Target, helicase IV from Campylobacterales (possibly one domain of it): MGRELLCNENFINEIVKASEKSSKKEQKEDFREKFKAEYRTNDGHYVRSRAELVIANWLFTEGIAYAYEKKVPIKEDVYCDFYIPKGKIYIEFWGYVDDEAYIKRKEQKIELYKKYGLNLIEIDNDKIGNLDDYLPKELLKFGVSLNL
Starting binder, an antibody Fv with a heavy and a light chain: VH: QVQLVQSGAEVKKPGASVKVSCKASGYTFTSYSISWVRQAPGQGIEWMGWIRPYTGETNYAQKVQGRVTMTTDRSTSTAYMDLRSLRSDDTAVYYCARRPIIIDESYPGKGGKDVWGQGTTVTVSS VL: DVVMTQSPLSLPVTLGQPASISCRSSQSPNDWLAALSHNWFQQRPGQSPRRLIYKASDRDSGVPDRFSGSGSGTDFTLKISRVEAEDVGFYYCMQFLNGLLTFGGGTKVEIK

A model of the two together, with the target as the first chain:
């Protein structure tokens, strides 16, 4: 529920109202936390974080088509942060999170990308501030060249 | 109840070492990193380092790099901070803390509460 | 090395009046990442520190709503809308960047 969020105010209000009606319980709080797609990209949709905004806008500015929060076509039920069809490239942003569940999920996803032979680019807090130096090299590894 | 209980006060001579323990209870010990800070008399808080019990990964403040070793014993849910080559300016109250750090806005979970040990006074005097 | 500078160092406040504490870092990678990593701690006399604010503006559980945080980039502020007797003590800003924690020098809040 709510992974691909619409940005218009009526849809967001309807989801909030449905959450309030259906959740006299804990679901209401979880739904609202998962429903924080507040950052509008230059190409007109919303993402969940400023890190994702920076990535999305960088891809848009470079003319690279991408899908946001796409289900990875494997047996396991996982979603990538970004998918670039041109090179069949998956992008994951990993913030610094001091939580075993987060760390375990990160390692599990990385192993799945390896298991299925998928092209993965990882971006962390150190790289997010300098995508111009990082992403062109990573994209080239998978056959995607940029104009310099 | 989430608790961090530290070992008792220590009096040391310059050049000696001290090892402070921090026993965790009430949560899964490997789920969070443990940070160590200290506070000299009448002074502010100074970070010394952190350790991730799950991986053993550590990171130390530059000021104590080379003199500090942080370890854990998962079987007893205990973190340790070993400070060597003590100087008089190492006199301080030493705290361990479980500090959930979430720097990823797209991660919907939040860690547990910020929890601190009671402090361990280390006095270094000639 | 990042340096966190707090102002004022000492803040006598009349009971029931507002208080404001400033924290400035010597450098920051960018405004929003700095904010996400910015925290405020309270240390009452004789007690261990406790976190009040994380992500620059989010109150930790159990923290009264008279405490509020704001800021981004290099400049952050903690405000207490109405100081109560239990608010006496030291306040520290802290920033976690690139795996490192940096604390400010502290601000003593006291009732005059």
């Amino acid at each position: 529920m709510g992974r691909e969020l619409l940005c218009n105010e009526n849809f967001i209000n309807e989801i909030v109202k449905a959450s309030e009606k259906s959740s006299k319980k804990e679901q209401k709080e979880d739904f609202r936390e998962k429903f924080k797609a507040e950052y509008r990209t230059n190409d007109g949709h919303y993402v969940r974080s400023r890190a994702e905004l920076v990535i999305a806008n960088w891809l848009f500015t470079e003319g690279i088509a991408y899908a946001y929060e796409k289900k990875v076509p494997i047996k396991e039920d996982v979603y990538c942060d970004f998918y670039i069809p041109k090179g069949k490239i998956y992008i994951e942003f990993w913030g610094y999170v001091d939580d075993e569940a987060y760390i375990k999920r990160k390692e599990q996803k990385i192993e799945l990308y390896k298991k299925y032979g998928l092209n993965l680019i990882e971006i962390d807090n150190d790289k997010i501030g300098n995508l111009d130096d990082y992403l062109p090299k990573e994209l080239l590894k998978f056959g995607v060249s940029l104009n310099l | 109840q989430v608790q961090l209980v530290q070992s008792g006060a220590e009096v040391k001579k310059p050049g000696a070492s001290v090892k402070v323990s921090c026993k965790a209870s009430g949560y899964t010990f490997t789920s969070y990193s443990i940070s160590w800070v200290r506070q000299a008399p009448g002074q502010g808080i100074e970070w010394m380092g952190w350790i991730r019990p799950y991986t053993g990964e550590t990171n130390y403040a530059q000021k104590v790099q080379g003199r500090v070793t942080m370890t854990t014993d998962r079987s007893t849910s205990t973190a340790y901070m070993d400070l060597r080559s003590l100087r008089s300016d190492d006199t301080a109250v030493y705290y361990c803390a479980r500090r959930p750090i979430i720097i990823d806005e797209s991660y919907p979970g939040k860690g547990g509460k910020d929890v601190w040990g009671q402090g361990t006074t280390v006095t270094v005097s000639s | 090395d990042v340096v966190m500078t707090q102002s004022p160092l000492s803040l006598p406040v009349t009971l029931g009046q507002p208080a404001s504490i400033s924290c400035r870092s010597s450098q920051s990678p960018n405004d929003w990442l700095a904010a996400l990593s910015h925290n405020w701690f309270q240390q009452r006399p004789g007690q261990s520190p406790r976190r009040l604010i994380y992500k620059a503006s989010d109150r930790d559980s159990g923290v009264p709503d008279r405490f509020s945080g704001s800021g981004s980039g290099t400049d952050f502020t903690l405000k207490i809308s109405r100081v109560e007797a239990e608010d006496v003590g030291f306040y520290y800003c802290m920033q976690f960047l690139n795996g490192l924690l940096t604390f400010g020098g502290g601000t003593k809040v006291e009732i005059k």

Residues are numbered sequentially along each chain, not by an antibody scheme. The structures and binding effects described here are plausible, but they are computed predictions, not measurements.

The site on the target joins a strand and loop around F93, G95, Y96, V97, D98 and D99 to a helix carrying E100, Y102, I103 and K104. Beside them lie R48, S49 and R50, and a further loop with N125 and D126. It therefore offers an exposed aromatic ring, greasy patches, a cluster of acids and a basic corner. In the starting model the heavy chain covers most of this, chiefly through CDR-H3, while the light chain adds W32, L33 and F96. Each round tries its replacements on the running best, which at first is the starting binder.

Q: In which direction does R to S at position 52 of the heavy chain, in CDR-H2, push predicted binding?

A: Downward, by a large margin, so the starting binder remains the running best. Heavy R52 lies against target Y96 and forms a salt bridge with target D98. The model finds no reliable placement for the serine variant, so its new contacts can't be read. A likely reason is that serine is short and uncharged, and can't replace either the reach or the positive charge facing D98.

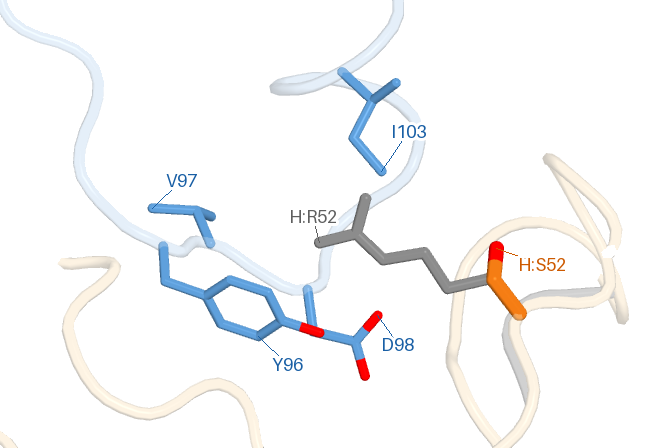
Heavy-chain R to S at position 52, laid onto the earlier design's pose, with the old side chain in gray, the new one in orange and target Y96, V97, D98 and I103 in blue. In every panel, a dashed line is a polar contact in that particular model; the discussion ignores those that don't recur across predictions.

Q: I am working through a panel of designs and would really appreciate your view: do Y to F at position 107 and P to G at position 108 of the heavy chain, with F to L at position 96 of the light chain, make the binder stick better to the target?

A: No, the prediction is much weaker binding, and none of the three is kept. Heavy Y107 sits against target V97, D99 and Y102 and hydrogen-bonds to D99. Light F96 rests on target Y96, while heavy P108 has no steady contact. The variant has no dependable modelled pose. Phenylalanine lacks the hydroxyl that tyrosine can offer D99, which may contribute, but the round can't divide the loss among its three replacements.

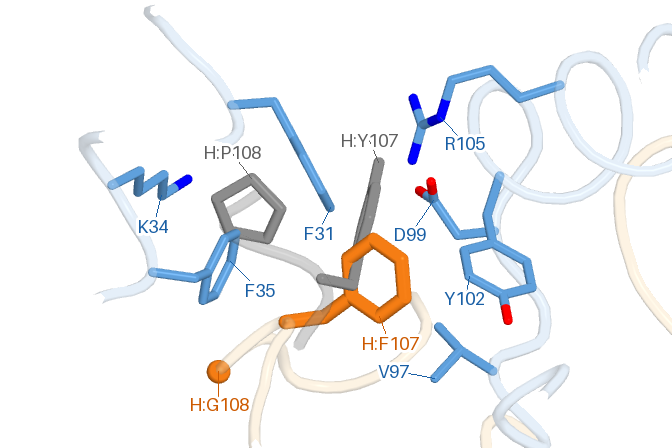
Heavy-chain Y to F at position 107 and P to G at position 108, with target F31, K34, F35, V97, D99, Y102 and R105.

Q: Would the variant with D to S at position 104 and P to V at position 108 of the heavy chain, plus N to Y at position 98 of the light chain, bind the target weaker than the running best, or stronger?

A: Weaker, most likely, and by a wide margin; the starting binder stays in place. Heavy D104 lies against target F93 and G95 and hydrogen-bonds to target Y102. Light N98 only grazes target D126, and heavy P108 makes no lasting contact. With no trustworthy pose for the variant, the replacements can't be judged separately. Losing the acid at 104 is one plausible contributor, since serine is smaller and carries no charge.

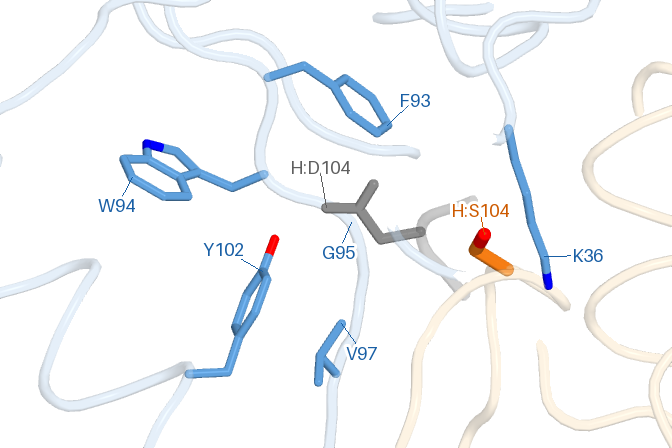
Heavy-chain D to S at position 104, laid onto the earlier design's pose, with target K36, F93, W94, G95, V97 and Y102.

Q: We are trying to decide which designs to keep, so may I ask whether the variant with I to R at position 102 of the heavy chain should bind the target worse than the running best?

A: Yes, far worse by prediction, so I102 stays. This CDR-H3 isoleucine rests on target V97, one greasy side chain against another. The arginine variant can't be placed with confidence. The probable problem is that a long, charged side chain is a poor match for a spot that isoleucine fills with a compact, water-shy one.

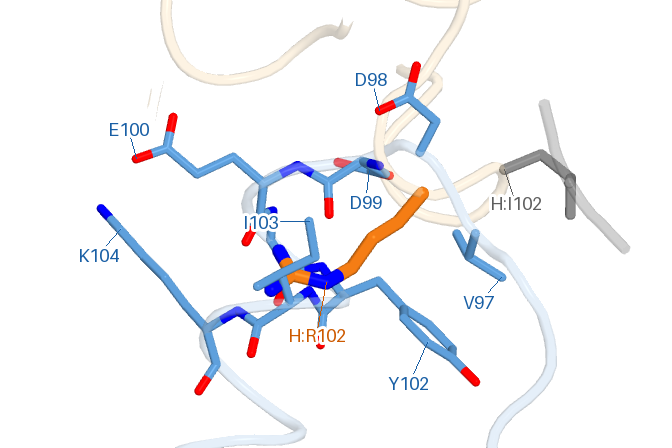
Heavy-chain I to R at position 102, laid onto the earlier design's pose, with target V97, D98, D99, E100, A101, Y102, I103 and K104.

Q: Do S to G at position 31 and I to D at position 103 of the heavy chain, together with L to W at position 33 of the light chain, make this a weaker binder of the target?

A: Yes, much weaker as modelled, and the running best is unchanged. Heavy S31, in CDR-H1, hydrogen-bonds to target E100. Heavy I103 pairs backbone to backbone with target Y96 and also touches target N125, which light L33 touches too. No believable pose emerges for the variant. Aspartate puts a charge where a greasy side chain was, a plausible source of trouble, but the other two replacements may matter as well.

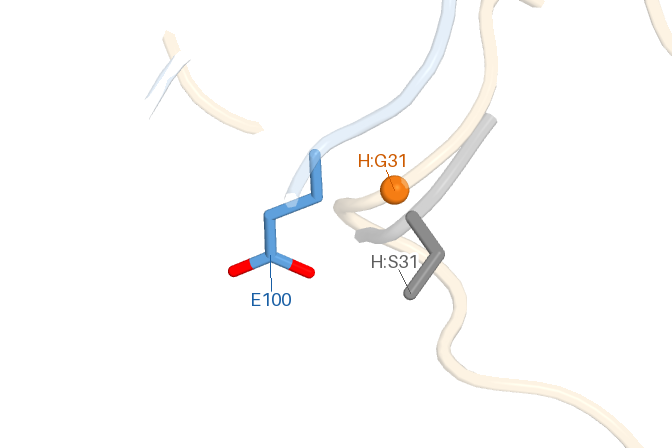
Heavy-chain S to G at position 31, laid onto the earlier design's pose, with target E100.

Q: How does the variant with S to A at positions 31 and 106 of the heavy chain and F to Y at position 96 of the light chain bind the target compared with the running best?

A: It is predicted to bind more weakly, a plain loss rather than a drastic one, and the starting binder carries on. Here a pose can be read, though it is shifted. Heavy A31 still touches target E100 but no longer hydrogen-bonds to it. Heavy A106 only brushes target R48 and S49, where serine sat firmly on R48. Light Y96 keeps its contact with target Y96. Alanine's lack of a hydroxyl fits the lost bond at 31, yet the overall drop can't be pinned on any one replacement.

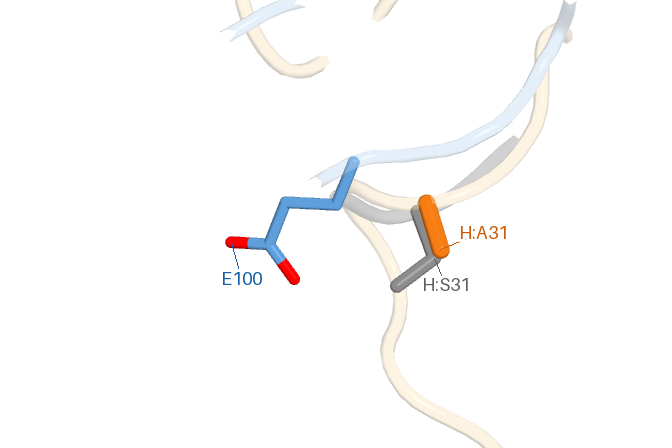
Heavy-chain S to A at position 31, with the old binder laid onto the new pose and target E100 shown.

Q: In which direction does I to K at position 102 of the heavy chain push predicted binding?

A: Downward, and steeply, so isoleucine is retained. The starting contact is the same greasy one with target V97, and lysine leaves the model without a convincing pose. As with arginine at this position, the likely fault is a charged group where the neighboring target side chain favors a hydrophobic partner.

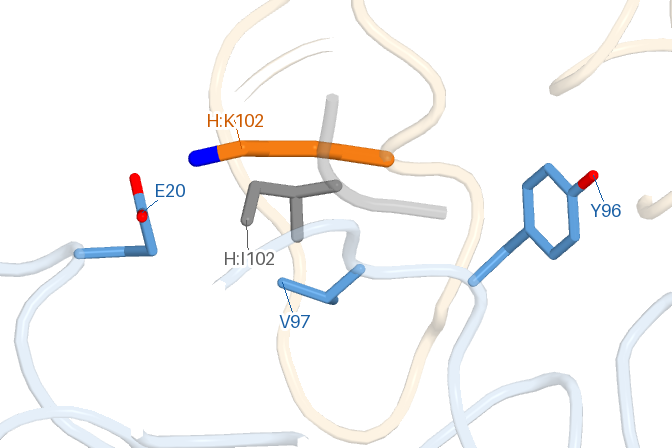
Heavy-chain I to K at position 102, with target E20, Y96 and V97.

Q: I am still sorting the panel and would value your opinion: does G to Y at position 111 of the heavy chain, late in CDR-H3, make the binder stick better to the target?

A: Yes, binding is predicted to improve, and this variant becomes the running best. Neither the old glycine nor the new tyrosine has a steady target contact, so any benefit must be indirect. The pose shifts, and contacts appear elsewhere: heavy R52 on target I103, light W32 on target V54 and light N98 on target D126. Tyrosine is far bulkier than glycine and may steady the loop, but the contacts don't prove it.

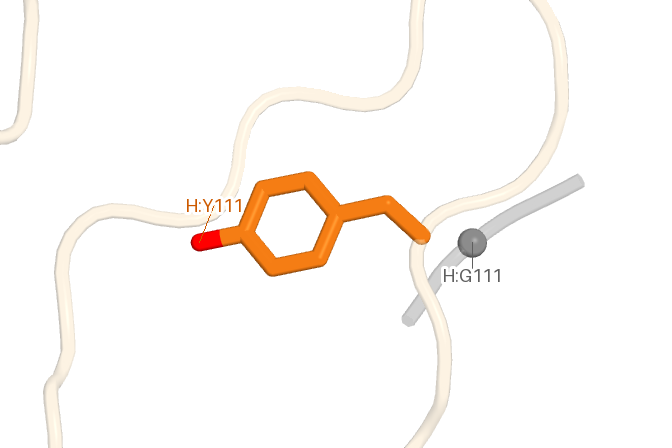
Heavy-chain G to Y at position 111, with the old binder laid onto the new pose and no target residue close enough to be drawn.

Q: Would the variant with I to L at position 101 of the heavy chain bind the target weaker than the running best, or stronger?

A: Probably neither; the two are predicted to be roughly equal, and the running best keeps its isoleucine. Heavy I101 touches target Y96 and pairs backbone to backbone with target D98. Leucine keeps that pairing but loses the contact with Y96. Contacts from heavy E105 to target R50 and from light W32 to target V54 also drop out. Isoleucine and leucine are similar in size and greasiness, which may be why so little changes overall.

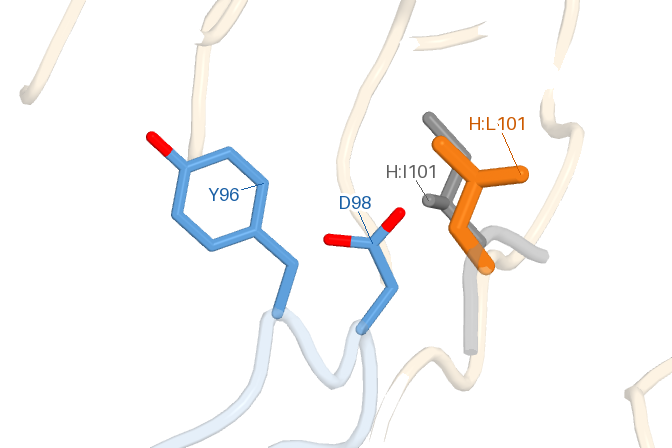
Heavy-chain I to L at position 101, with target Y96 and D98.

Q: Since we must choose which designs to keep, should the variant with I to V at position 101 and Y to P at position 107 of the heavy chain, plus N to R at position 98 of the light chain, bind the target worse than the running best?

A: Yes, far worse according to the prediction, and the tyrosine-111 design stays in front. Heavy I101 has the contacts just described. Heavy Y107 meets target V97, D99 and Y102, with a hydrogen bond to D99, and light N98 touches target D126 and hydrogen-bonds to it through its backbone. The model can't settle the variant on the target. Proline removes the aromatic ring and hydroxyl at 107, a plausible cause, though the three replacements are not separated.

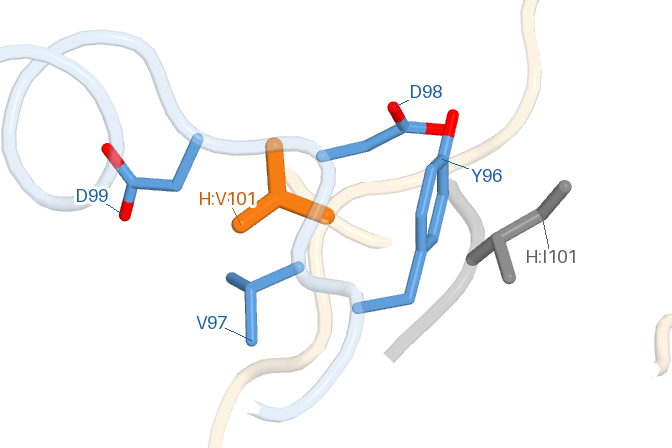
Heavy-chain I to V at position 101, laid onto the earlier design's pose, with target Y96, V97, D98 and D99.

Q: Does R to H at position 52 of the heavy chain make this a weaker binder of the target?

A: Yes, much weaker in the prediction, so arginine stays. In the running best, heavy R52 hydrogen-bonds to target Y96 and lies against both Y96 and target I103. The histidine variant gives no pose worth reading. Histidine is shorter than arginine and usually uncharged near neutral pH, so, like serine in the first round, it probably can't do arginine's work beside Y96 and the nearby acids.

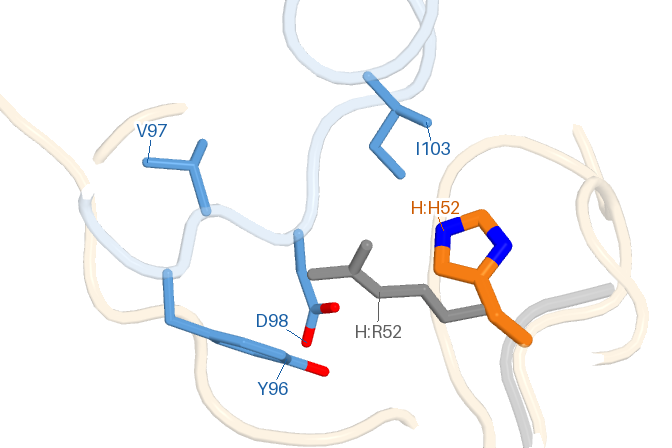
Heavy-chain R to H at position 52, laid onto the earlier design's pose, with target Y96, V97, D98 and I103.

Q: How does the variant with R to L at position 99 and I to L at position 101 of the heavy chain, plus D to N at position 58 of the light chain, bind the target compared with the running best?

A: It is predicted to bind more tightly, and all three replacements are carried forward alongside heavy Y111. Heavy position 99 merely grazes target D98 before and after, and light position 58 has no steady contact either way. Heavy L101 keeps both the touch on target Y96 and the backbone pairing with D98. Heavy Y32 gains a contact with D98, while heavy I103 loses one with target N125 and light W32 one with target V54. Leucine at 101 alone changed little, so the gain seems to need the other replacements, singly or combined. The contacts don't say which.

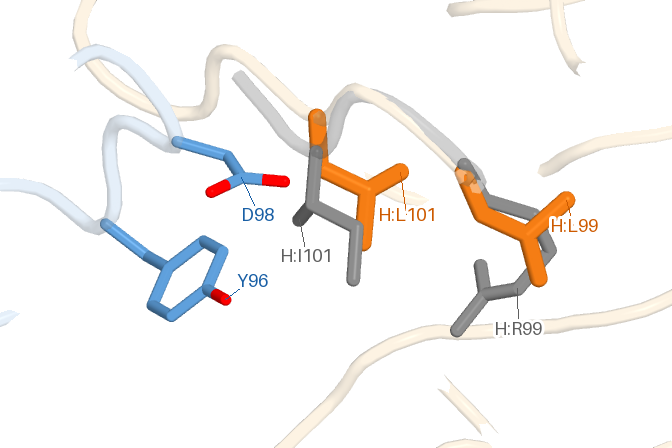
Heavy-chain R to L at position 99 and I to L at position 101, with target Y96 and D98.

Q: In which direction does S to F at position 106 of the heavy chain push predicted binding?

A: Downward, a plain loss, and serine stays. Heavy S106 barely meets target R48 and S49, whereas phenylalanine presses on both and on target F31 and F35. Heavy E105 also gains hydrogen bonds, to S49 and to the backbone of target A51. Against that, heavy D104 loses target F93 and its hydrogen bond to target Y102, and heavy Y32 loses D98. The bulky ring may gain its own contacts at the expense of its neighbors'.

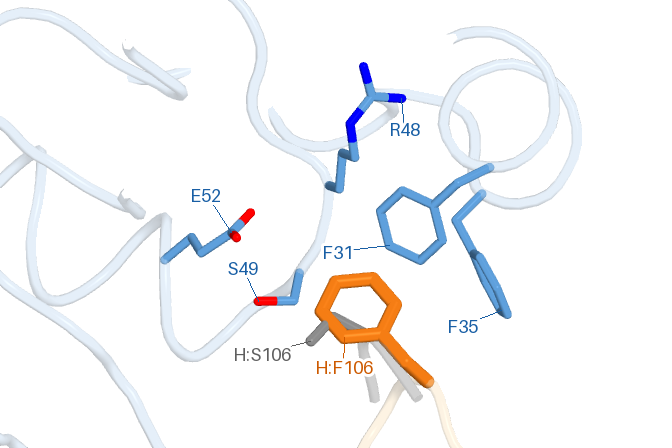
Heavy-chain S to F at position 106, with target F31, F35, R48, S49 and E52.

Q: Another from the panel, and again I would be glad of your view: does P to W at position 108 of the heavy chain make the binder stick better to the target?

A: No, predicted binding gets worse, and proline is kept. Heavy P108 has no steady contact, while tryptophan lands on target K34. Heavy I103 also gains contacts with target Y96 and N125, but heavy D104 loses F93 and light N98 loses D126. Tryptophan is much larger than proline, so accommodating it may disturb the contacts around it.

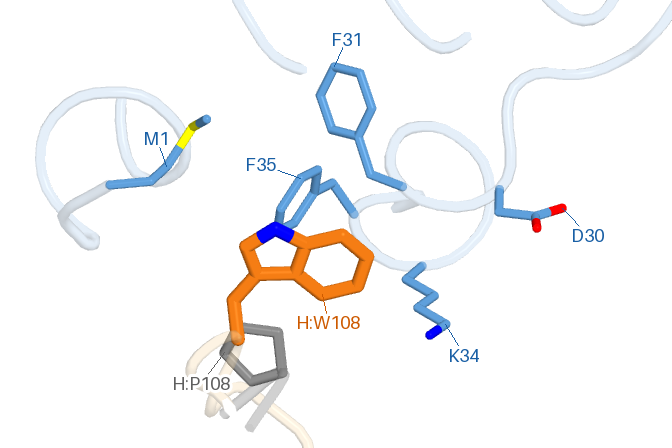
Heavy-chain P to W at position 108, with target M1, D30, F31, K34 and F35.

Q: Would the variant with I to V at position 103 of the heavy chain bind the target weaker than the running best, or stronger?

A: Probably neither; the prediction is about level, and isoleucine remains. Both residues pair backbone to backbone with target Y96 and make a backbone hydrogen bond to target N125. Valine also touches N125, while contacts disappear from heavy Y32 to D98, heavy D104 to F93 and heavy E105 to R50. Valine is only slightly smaller and just as greasy, which suits a near-even result.

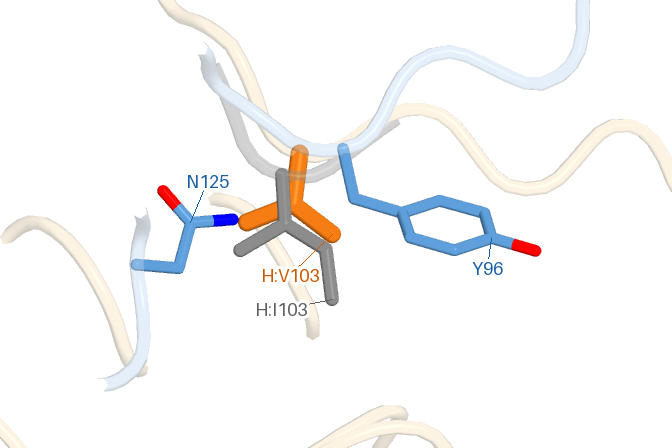
Heavy-chain I to V at position 103, with target Y96 and N125.

Q: For the same keep-or-drop decision, should the variant with I to L at position 103 of the heavy chain bind the target worse than the running best?

A: No, it should bind better by prediction, and it becomes the new running best. Leucine preserves the backbone bonds to target Y96 and N125 and adds side-chain contact with Y96. Heavy D104 gains contact with target Y102 but gives up its contact and hydrogen bond at G95, and light N98 loses its touch on D126. The extra greasy contact with the Y96 ring is a reasonable explanation for the gain.

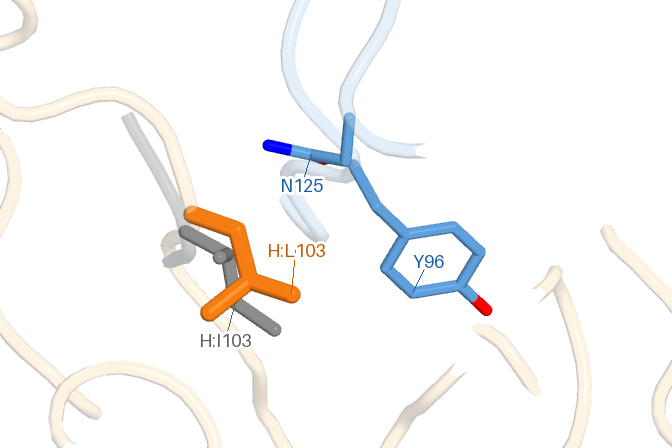
Heavy-chain I to L at position 103, with target Y96 and N125.

Q: Does S to F at position 106 of the heavy chain, now tried beside L103, make this a weaker binder of the target?

A: Yes, and by a large predicted margin, so serine stays. Phenylalanine again presses on target F35, R48 and S49, and heavy D104 gains contacts with G95 and V97. But heavy W50 loses target Y96, heavy R52 loses its hydrogen bond to the backbone of V97, and heavy D104 loses F93. As before, the large ring probably costs more in the surrounding interface than it earns.

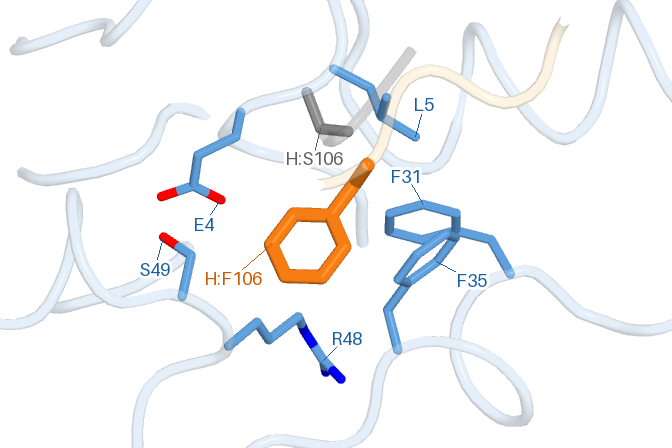
Heavy-chain S to F at position 106, with the old binder laid onto the new pose and target E4, L5, F31, F35, R48 and S49 shown.

The overall best is the design with heavy L99, L101, L103 and Y111 and light N58, predicted to bind far better than the starting binder: VH: QVQLVQSGAEVKKPGASVKVSCKASGYTFTSYSISWVRQAPGQGIEWMGWIRPYTGETNYAQKVQGRVTMTTDRSTSTAYMDLRSLRSDDTAVYYCARLPLILDESYPGKYGKDVWGQGTTVTVSS VL: DVVMTQSPLSLPVTLGQPASISCRSSQSPNDWLAALSHNWFQQRPGQSPRRLIYKASNRDSGVPDRFSGSGSGTDFTLKISRVEAEDVGFYYCMQFLNGLLTFGGGTKVEIK

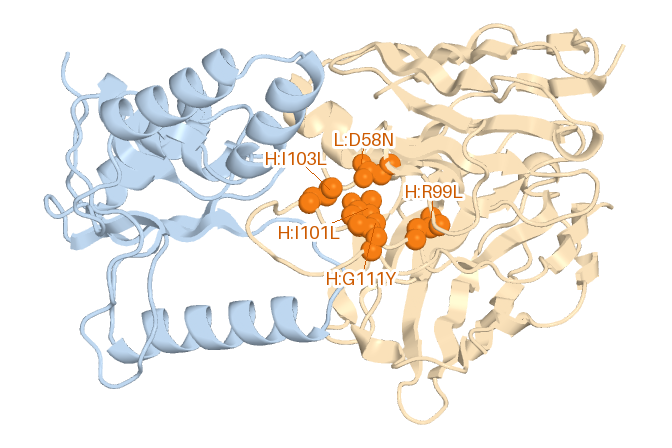
The whole final complex, with the target in pale blue, the binder in pale orange and the side chains that differ from the start as orange spheres.

Q: What does this target want from a binder?

A: The predictions favor a heavy chain centered on target Y96, V97 and D98. Position 52 wants arginine: serine and histidine both cost a great deal. Position 102 wants a greasy side chain against V97, and either basic replacement is heavily penalized. Position 103 also suits greasy residues, with leucine ahead of isoleucine and valine; aspartate there failed only in company. At 101, isoleucine and leucine are nearly interchangeable, while valine was tried only alongside other replacements.

Position 106 is best kept small, since phenylalanine lost twice, and tryptophan is best avoided at 108. Tyrosine at 111 helps without touching the target, a reminder that residues outside the contact surface can matter.

Other advice is more tentative. Heavy S31, D104 and Y107 and light F96 make sensible polar or aromatic contacts, but their replacements were tested only in groups. Heavy E105, whose acid pairs with target R50, was never replaced; keeping it is a cautious choice, not a tested rule.